Mutations in a nanobody against a Bacillota monooxygenase

The target is antibiotic biosynthesis monooxygenase from Bacillota: MIKVVAKAKLKPGIAVEDYLVQARELVAETRKEEGCITYALHQDINDPSVVTMLEEWVDEEALNRHGQAEHVKRIVPGLKELRESSEINIYKEVE

The starting nanobody (VHH), numbered sequentially along its chain: QVQLQESGGGLVQAGGSLRLSCTTSGFTHRFYIDSWFRQAPGEEREFVGAIDSLYDDTDYADSVKGRFTISRDNAKNTFYLQMNSLKTEDTAVYYCAKGKPLRSNLRPEEMDYWGQGTQVTVSS

Structure prediction before any mutation:
């Protein structure tokens, strides 16, 4: 199992809802993927310009297929244009 | 042990082309940002470009956009920097590096692993 924490800070002046509408479409399509366990969009309760995707994937191969998916290639570039910064951390469970 | 090793540096005339390779070993997964930095004598190490292993998204310093291209061959555990239309200002030691994926503001401090560097010299 692979867990992903994908944090993004939006550019100043961006209407957060413009980001969220596109990100919700990404969520809906990603949840249909084989090997996607969890894919859920979150907003920082203290900073509405900070949004985070919390993800779980069955394995590395599922996450790799996700990165190449049509909906990712179509939607993610538009989201990237709205971000001031981003950070992705990828974890495996420690037994 | 993880290792990165650059190759392909050398002397080239202005306007010429050169392809650098970064061969990697010992990594247990491929989820990194693969990046190139360079350092001219007396200067700080500066970002050149990167490719994300998660989305294959590329980013380049303004000074090299349109001239340099990063690519990756996962089967060979190697990523590349194709340098075209080289200028004397491109003369530097070039380093490959790996860091956590999808980081903004790629600074040397954000990289977890470094190669030893390869000299590129562009003559007029």
């Amino acid at each position: 199992m692979i867990k992903v924490v994908a944090k993004a800070k939006l550019k100043p002046g961006i209407a957060v809802e413009d980001y969220l509408v596109q990100a919700r479409e990404l969520v809906a399509e990603t949840r249909k993927e084989e090997g996607c366990i969890t894919y859920a969009l979150h907003q920082d309760i203290n900073d509405p310009s900070v949004v985070t995707m919390l993800e779980e994937w069955v394995d590395e191969e599922a996450l790799n297929r996700h990165g190449q998916a049509e909906h990712v290639k179509r939607i993610v570039p538009g989201l990237k244009e709205l971000r001031e910064s981003s950070e992705i951390n990828i974890y495996k469970e420690v037994e | 042990q993880v290792q990165l090793q650059e190759s392909g540096g050398g002397l080239v005339q202005a306007g010429g082309s050169l392809r650098l390779s970064c061969t990697t070993s010992g990594f247990t997964h491929r989820f990194y940002i693969d990046s190139w930095f360079r350092q001219a004598p007396g200067e700080e190490r500066e970002f050149v470009g990167a490719i994300d292993s998660l989305y294959d998204d590329t980013d380049y310093a303004d000074s090299v956009k349109g001239r340099f291209t990063i690519s990756r061959d996962n089967a060979k555990n190697t990523f590349y920097l194709q340098m075209n239309s080289l200028k004397t200002e491109d003369t530097a030691v070039y380093y490959c590096a790996k860091g956590k994926p999808l980081r903004s503001n790629l600074r040397p401090e954000e990289m977890d692993y470094w190669g030893q560097g390869t000299q590129v010299t562009v003559s007029s």

However believable they seem, all the structures and effects on binding described here are computed, not measured.

1. What does P101→T in the nanobody's CDR3 do? Predicted affinity increases greatly, and this variant becomes the current lead. Proline rests against target I90, whereas threonine lies against target E87. Elsewhere, binder R30 gains a salt bridge to target E61, and binder S104 loses its packing against target S85. Removing the rigid proline may let the loop settle better along the target's strand.

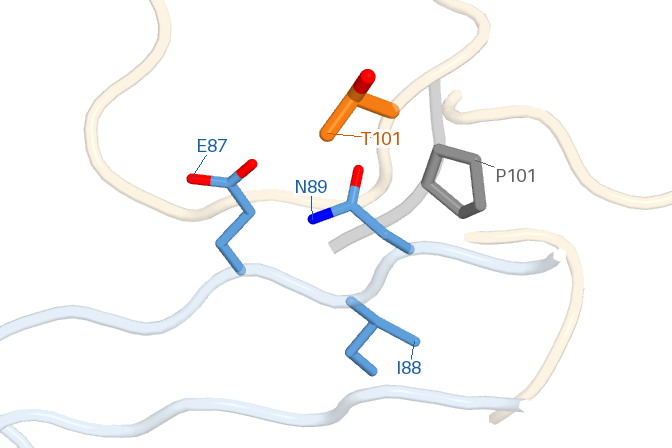
P101→T is shown with the old binder laid onto the new pose, the old side chain in gray, the new one in orange and target E87, I88 and N89 in blue. Here and below, any dashes link polar atoms that lie close in one sampled model; the text goes by what most predictions agree on, which may be fewer bonds.

2. How does arginine fare at the same position, as T101→R? It underperforms the current lead in silico, so threonine stays. Arginine trades the contact with target E87 for a hydrogen bond to target N89, and the salt bridge from binder R30 to target E61 disappears. Its long side chain may be awkward to fit beside this strand.

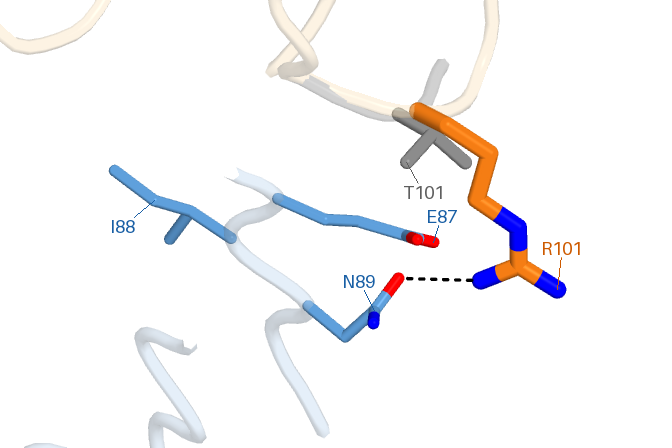
T101→R is shown beside target E87, I88 and N89.

3. What happens with F31→K in CDR1? The nanobody is predicted to bind far worse, and the mutation is dropped. Phenylalanine nestles among target E60, L63 and N64 on a helix and I90 on a strand. With lysine, the prediction settles on no reliable placement, so new contacts cannot be described. A charged group probably suits the nonpolar L63 and I90 poorly.

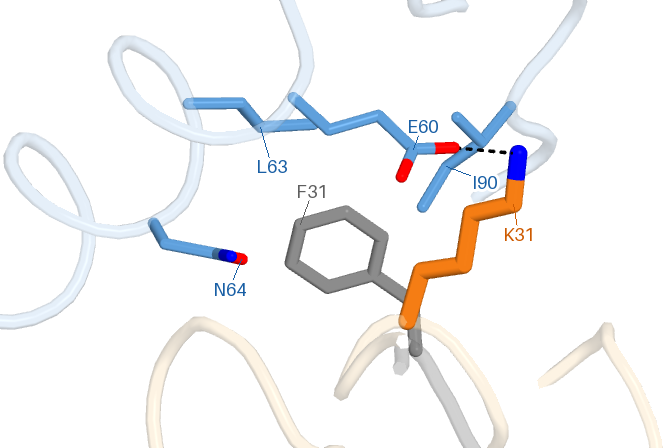
F31→K is shown with target E60, L63, N64 and I90.

4. Does R103→S in CDR3 make a difference? Predicted affinity decreases, and arginine is retained. It lies against target E87 and pairs with its negative charge, while the short, neutral serine only grazes target E84 and S85. The nanobody also shifts, gaining contacts that include a salt bridge from its D52 to target K80, but losing those from its R30, T58 and T101 to target E61, K80 and E87, respectively. The gains apparently fail to cover the losses.

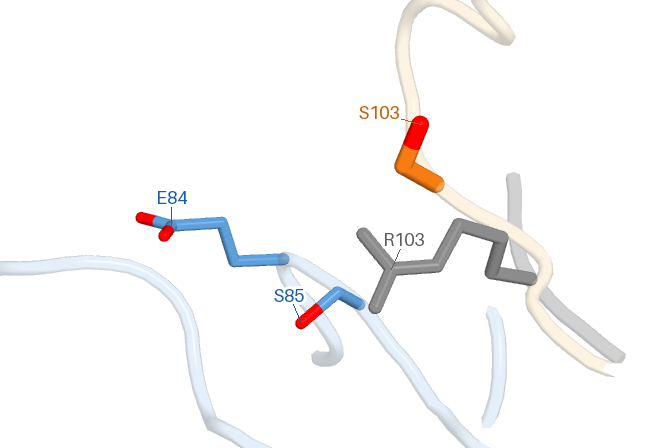
R103→S is shown near target E84 and S85, with the old binder laid onto the new pose.

5. What comes of adding a negative charge to CDR2 with T58→E? Predicted affinity is about the same, and the current lead stands. Both residues hydrogen-bond to target K80 through their backbone. That bond needs no particular side chain, which probably explains the tolerance.

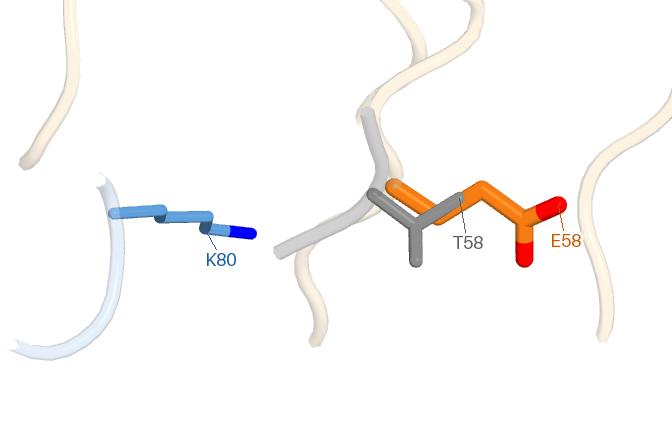
T58→E is shown next to target K80.

6. How does the design respond to Y55→Q, also in CDR2? It is predicted to bind worse, so tyrosine remains. The aromatic ring spans target G67, V72 and I88, of which glutamine keeps only V72. Binder L54 picks up a contact with I88 but loses its backbone hydrogen bond to target Q68, and binder R30 no longer pairs with target E61. A slim polar side chain seems a poor cover for this largely nonpolar patch.

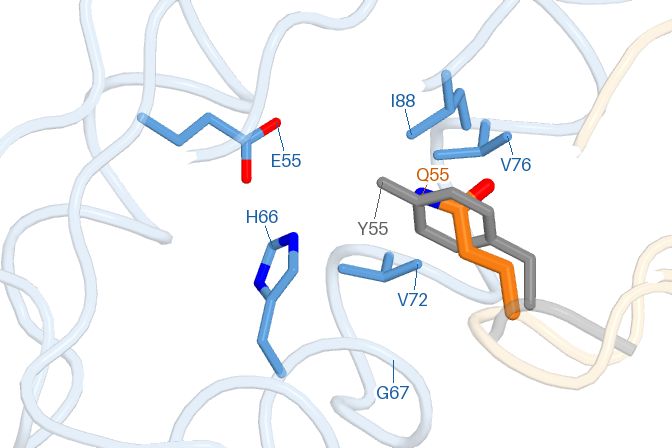
Y55→Q is shown among target E55, H66, G67, V72, V76 and I88.

7. What if CDR3 takes a hydrophobic residue through N105→L? The variant underperforms in silico and is set aside. Asparagine hydrogen-bonds to the backbone of target E84, which a leucine side chain cannot do. Leucine merely brushes target E84 and S85, and the salt bridge between binder R30 and target E61 is lost. Nonpolar bulk beside these polar residues may cost more than the missing hydrogen bond.

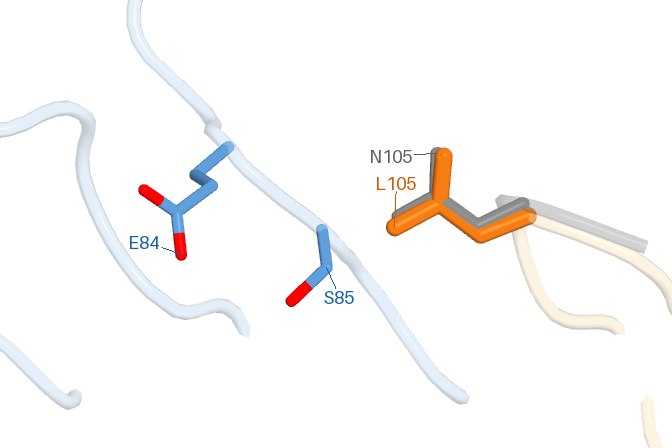
N105→L is shown beside target E84 and S85.

8. Where does Y55→S in CDR2 leave the design? Predicted affinity falls, and the current lead is unchanged. Serine only skims target G67 and Q68, where tyrosine covers G67, V72 and I88. The nanobody repositions, and its K100 and L102 form backbone hydrogen bonds with target I88 and S86. Meanwhile, binder R30 lets go of target E61 and N64, and binder T101 leaves target E87. Together with step 6, this suggests that the broad ring helps seat the nanobody.

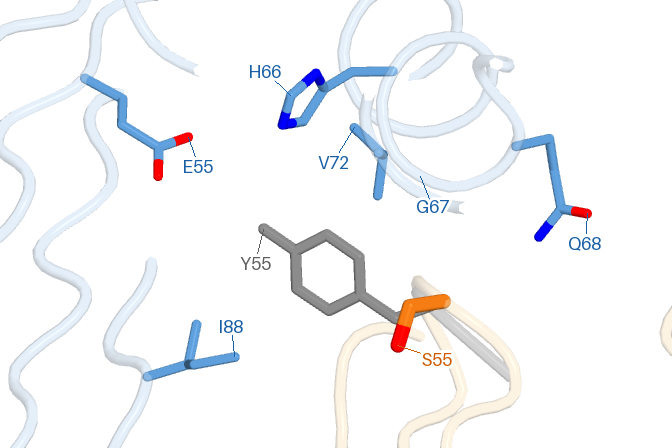
Y55→S is shown among target E55, H66, G67, Q68, V72 and I88.

9. What is the effect of K100→L in CDR3? This variant outperforms the current lead in silico and takes its place, carrying P101→T along. Neither lysine nor leucine keeps a stable contact with the target, but binder R30 now lies against target E60, and binder L102 against target I88. The benefit is probably indirect, perhaps through the way leucine shapes the loop.

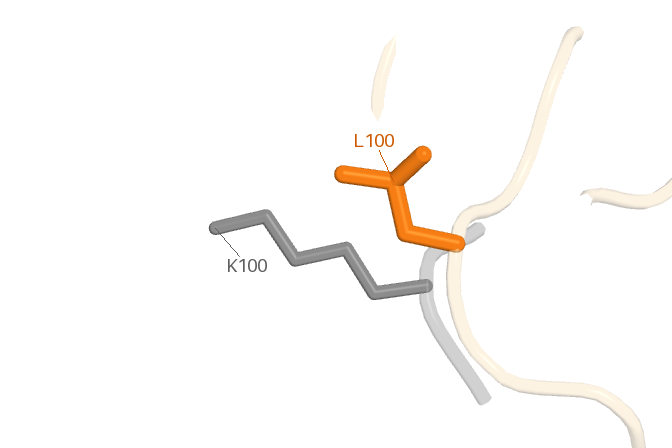
K100→L is shown with no target residue close enough to draw.

10. What follows from reversing a CDR2 charge with D59→K? The design is predicted to bind worse, and aspartate stays. It makes only glancing contact with target K80, and the new lysine has no lasting contact at all. A negative charge near K80 may offer an attraction that a positive one turns into repulsion.

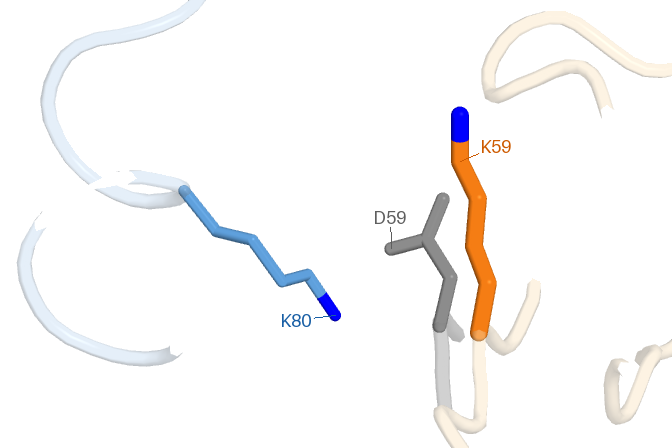
D59→K is shown near target K80.

11. And how does an uncharged residue do there, with D59→M? Predicted affinity decreases sharply, so this mutation is also left behind. Methionine gives up the light touch on target K80 and finds no steady partner. Both replacements point to a role for the acid, but repulsion cannot be the whole story, since neutral methionine fares worse than lysine. The contacts do not explain the size of the loss.

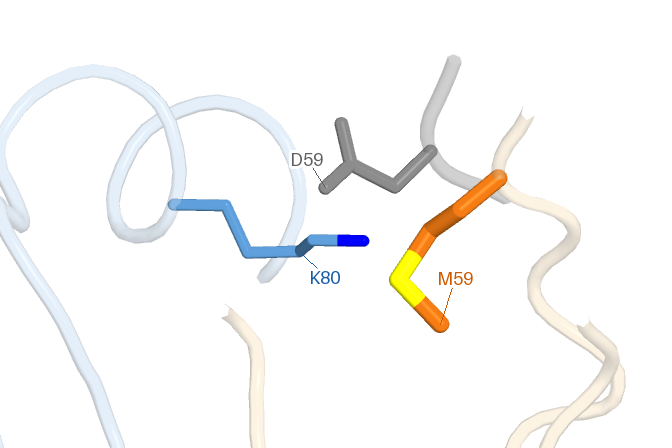
D59→M is shown near target K80.

12. What does an acid do in CDR1, as F31→D? It underperforms by a wide margin in silico and is not kept. Phenylalanine sits against target E60, L63 and I90, while aspartate holds on to nothing. Binder Y32 comes to touch I90 and binder R30 hydrogen-bonds to target N64, but R30 loses its salt bridge to target E61, and binder L54 leaves target G67. Aspartate is probably too small and polar for the patch, and E60 may repel it.

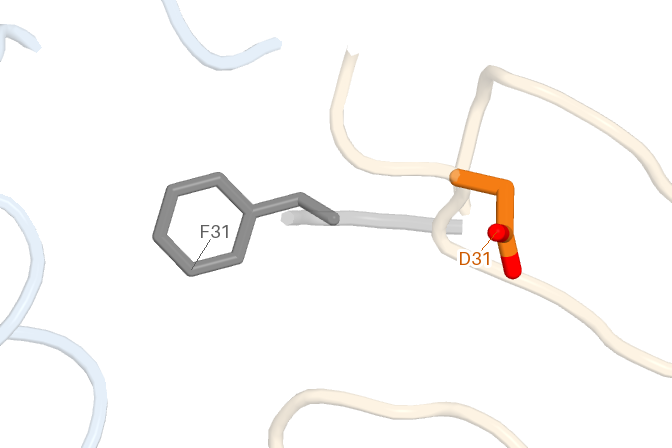
F31→D is shown with the old binder laid onto the new pose and no target residue close enough to draw.

13. How does F31→K behave now that the current lead carries L100? Once again the nanobody is predicted to bind far worse, and phenylalanine stays. This time lysine has a defined place, touching target I90 and hydrogen-bonding to target N64. It lacks the ring's contacts with target E60 and L63, however, and binder R30 and L54 lose their links to target E61 and G67. A hydrogen bond seems little compensation for the lost aromatic packing.

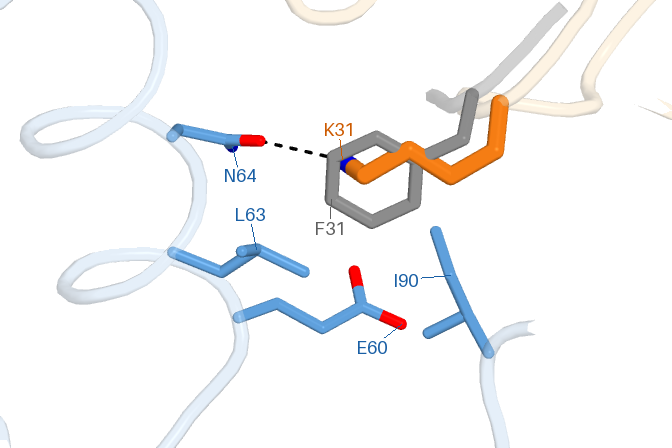
F31→K is shown with target E60, L63, N64 and I90.

14. What about a nonpolar replacement, F31→M? A large decrease in predicted affinity follows, leaving the current lead in place. Methionine still reaches target L63 and I90, but it misses E60, and the salt bridge from binder R30 to target E61 breaks. Hydrophobicity alone therefore appears insufficient, and a flat, rigid ring may fill this site in a way that a flexible chain cannot.

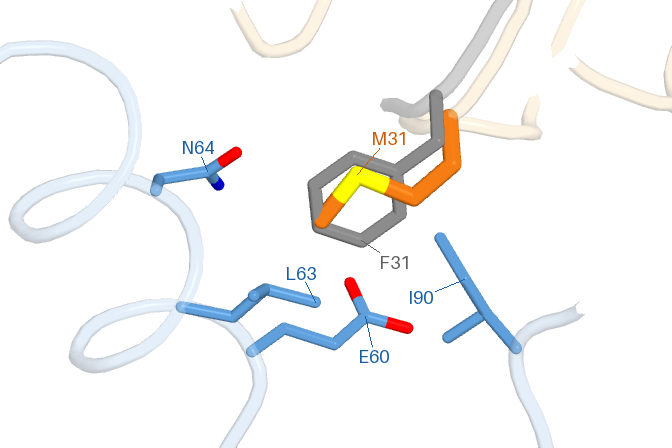
F31→M is shown with target E60, L63, N64 and I90.

15. How is a small amide received there, with F31→N? The variant is predicted to bind much worse and is discarded. Asparagine keeps none of the ring's contacts with target E60, L63 and I90, and binder R30 also stops resting on E60. Since asparagine is neutral, the common cause at this position is probably the loss of the ring, more than any added charge.

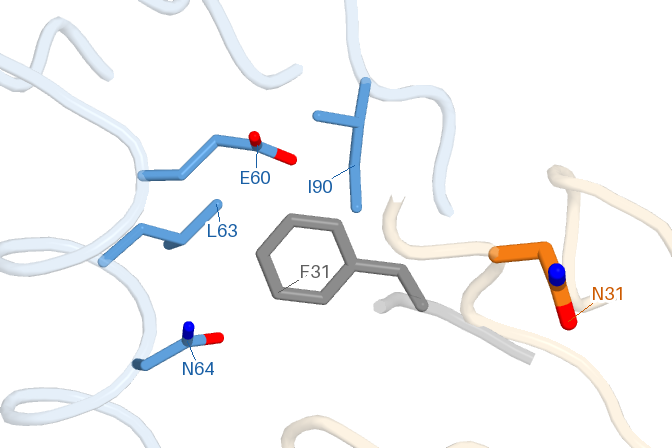
F31→N is shown with target E60, L63, N64 and I90.

16. What happens when N105→G removes a CDR3 side chain? The variant performs on a par with the current lead in silico, and asparagine is kept. The hydrogen bond to the backbone of target E84 goes, as does the contact between binder L54 and target G67, and glycine makes no stable contact. The bond thus looks dispensable, which suggests that the loss in step 7 comes from leucine itself.

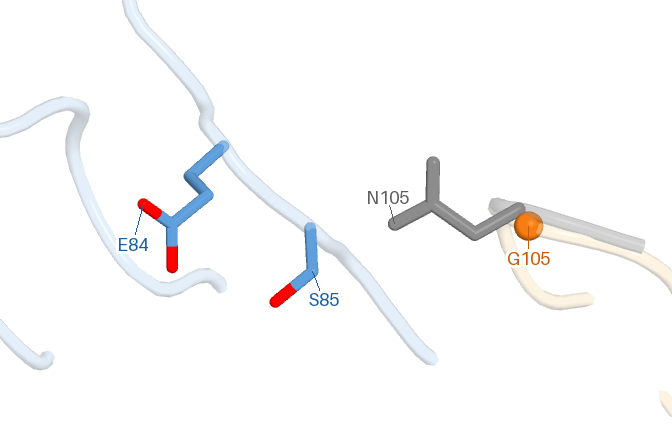
N105→G is shown beside target E84 and S85.

17. Does shortening an acidic side chain in CDR3, through E110→D, matter? Predicted affinity increases, and the variant becomes the current lead, with T101 and L100 retained. Neither acid has a steady contact with the target, and no contacts change elsewhere, so the interface offers no explanation. An effect on the loop's own shape is possible.

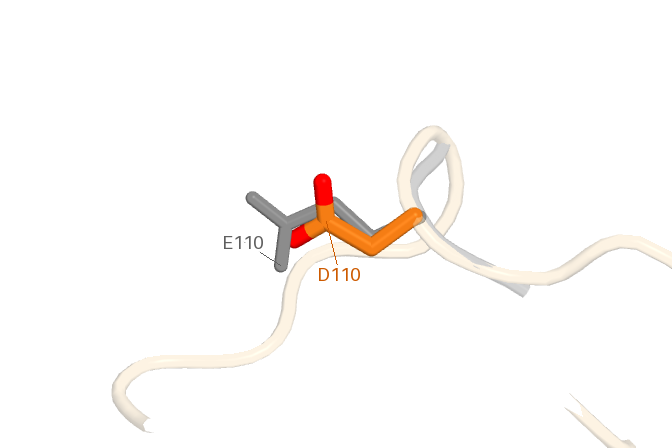
E110→D is shown with no target residue close enough to draw.

18. What does glycine bring to CDR3, as T101→G? Predicted affinity holds roughly level, and threonine stays. Glycine gives up the contact with target E87 and forms no other, so that contact seems to add little. The gain in step 1 may owe more to removing proline than to adding threonine, although step 2 shows that not every replacement serves equally well.

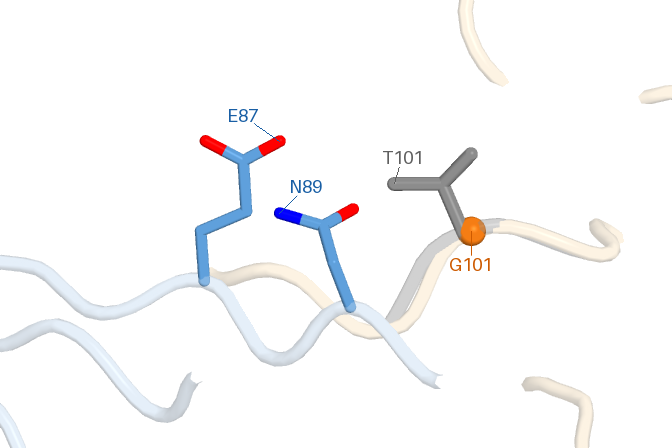
T101→G is shown beside target E87 and N89.

The best design overall carries K100→L, P101→T and E110→D. It is predicted to bind far better than the starting nanobody, and its interface is modelled with confidence.

Its sequence is: QVQLQESGGGLVQAGGSLRLSCTTSGFTHRFYIDSWFRQAPGEEREFVGAIDSLYDDTDYADSVKGRFTISRDNAKNTFYLQMNSLKTEDTAVYYCAKGLTLRSNLRPEDMDYWGQGTQVTVSS

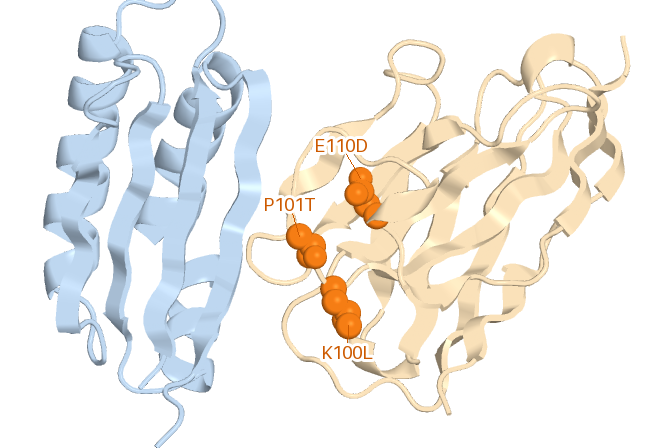
The whole final complex is shown with the target in pale blue, the binder in pale orange and the side chains that differ from the start as orange spheres.

What, then, does this target want from a binder? The predictions favor aromatic side chains where its helices meet its strand. Binder F31 covers target E60, L63 and I90, and every replacement tried, whether charged, polar or flexible and nonpolar, brings a large predicted loss. Binder Y55 covers target G67, V72 and I88, where smaller polar residues do worse in silico.

Around those rings, the predictions favor complementary charges: binder R103 against target E87, and the acidic binder residues D57 and D59 near target K80. Binder R30 pairs with target E60 and E61, and its bridge to E61 vanishes in many variants that underperform in silico. Neither R30 nor D57 is mutated here, so their value is inferred from contacts alone.

In CDR3, the backbones of L102 and S104 hydrogen-bond to those of target I88 and S86. The predictions favor a small residue, threonine or glycine, at binder position 101, along with L100 and D110, which help without steadily touching the target. They tolerate glutamate at binder position 58 and glycine at 105. They argue against proline or arginine at 101, leucine at 105, removing the charge of R103 or D59, and giving up either aromatic ring.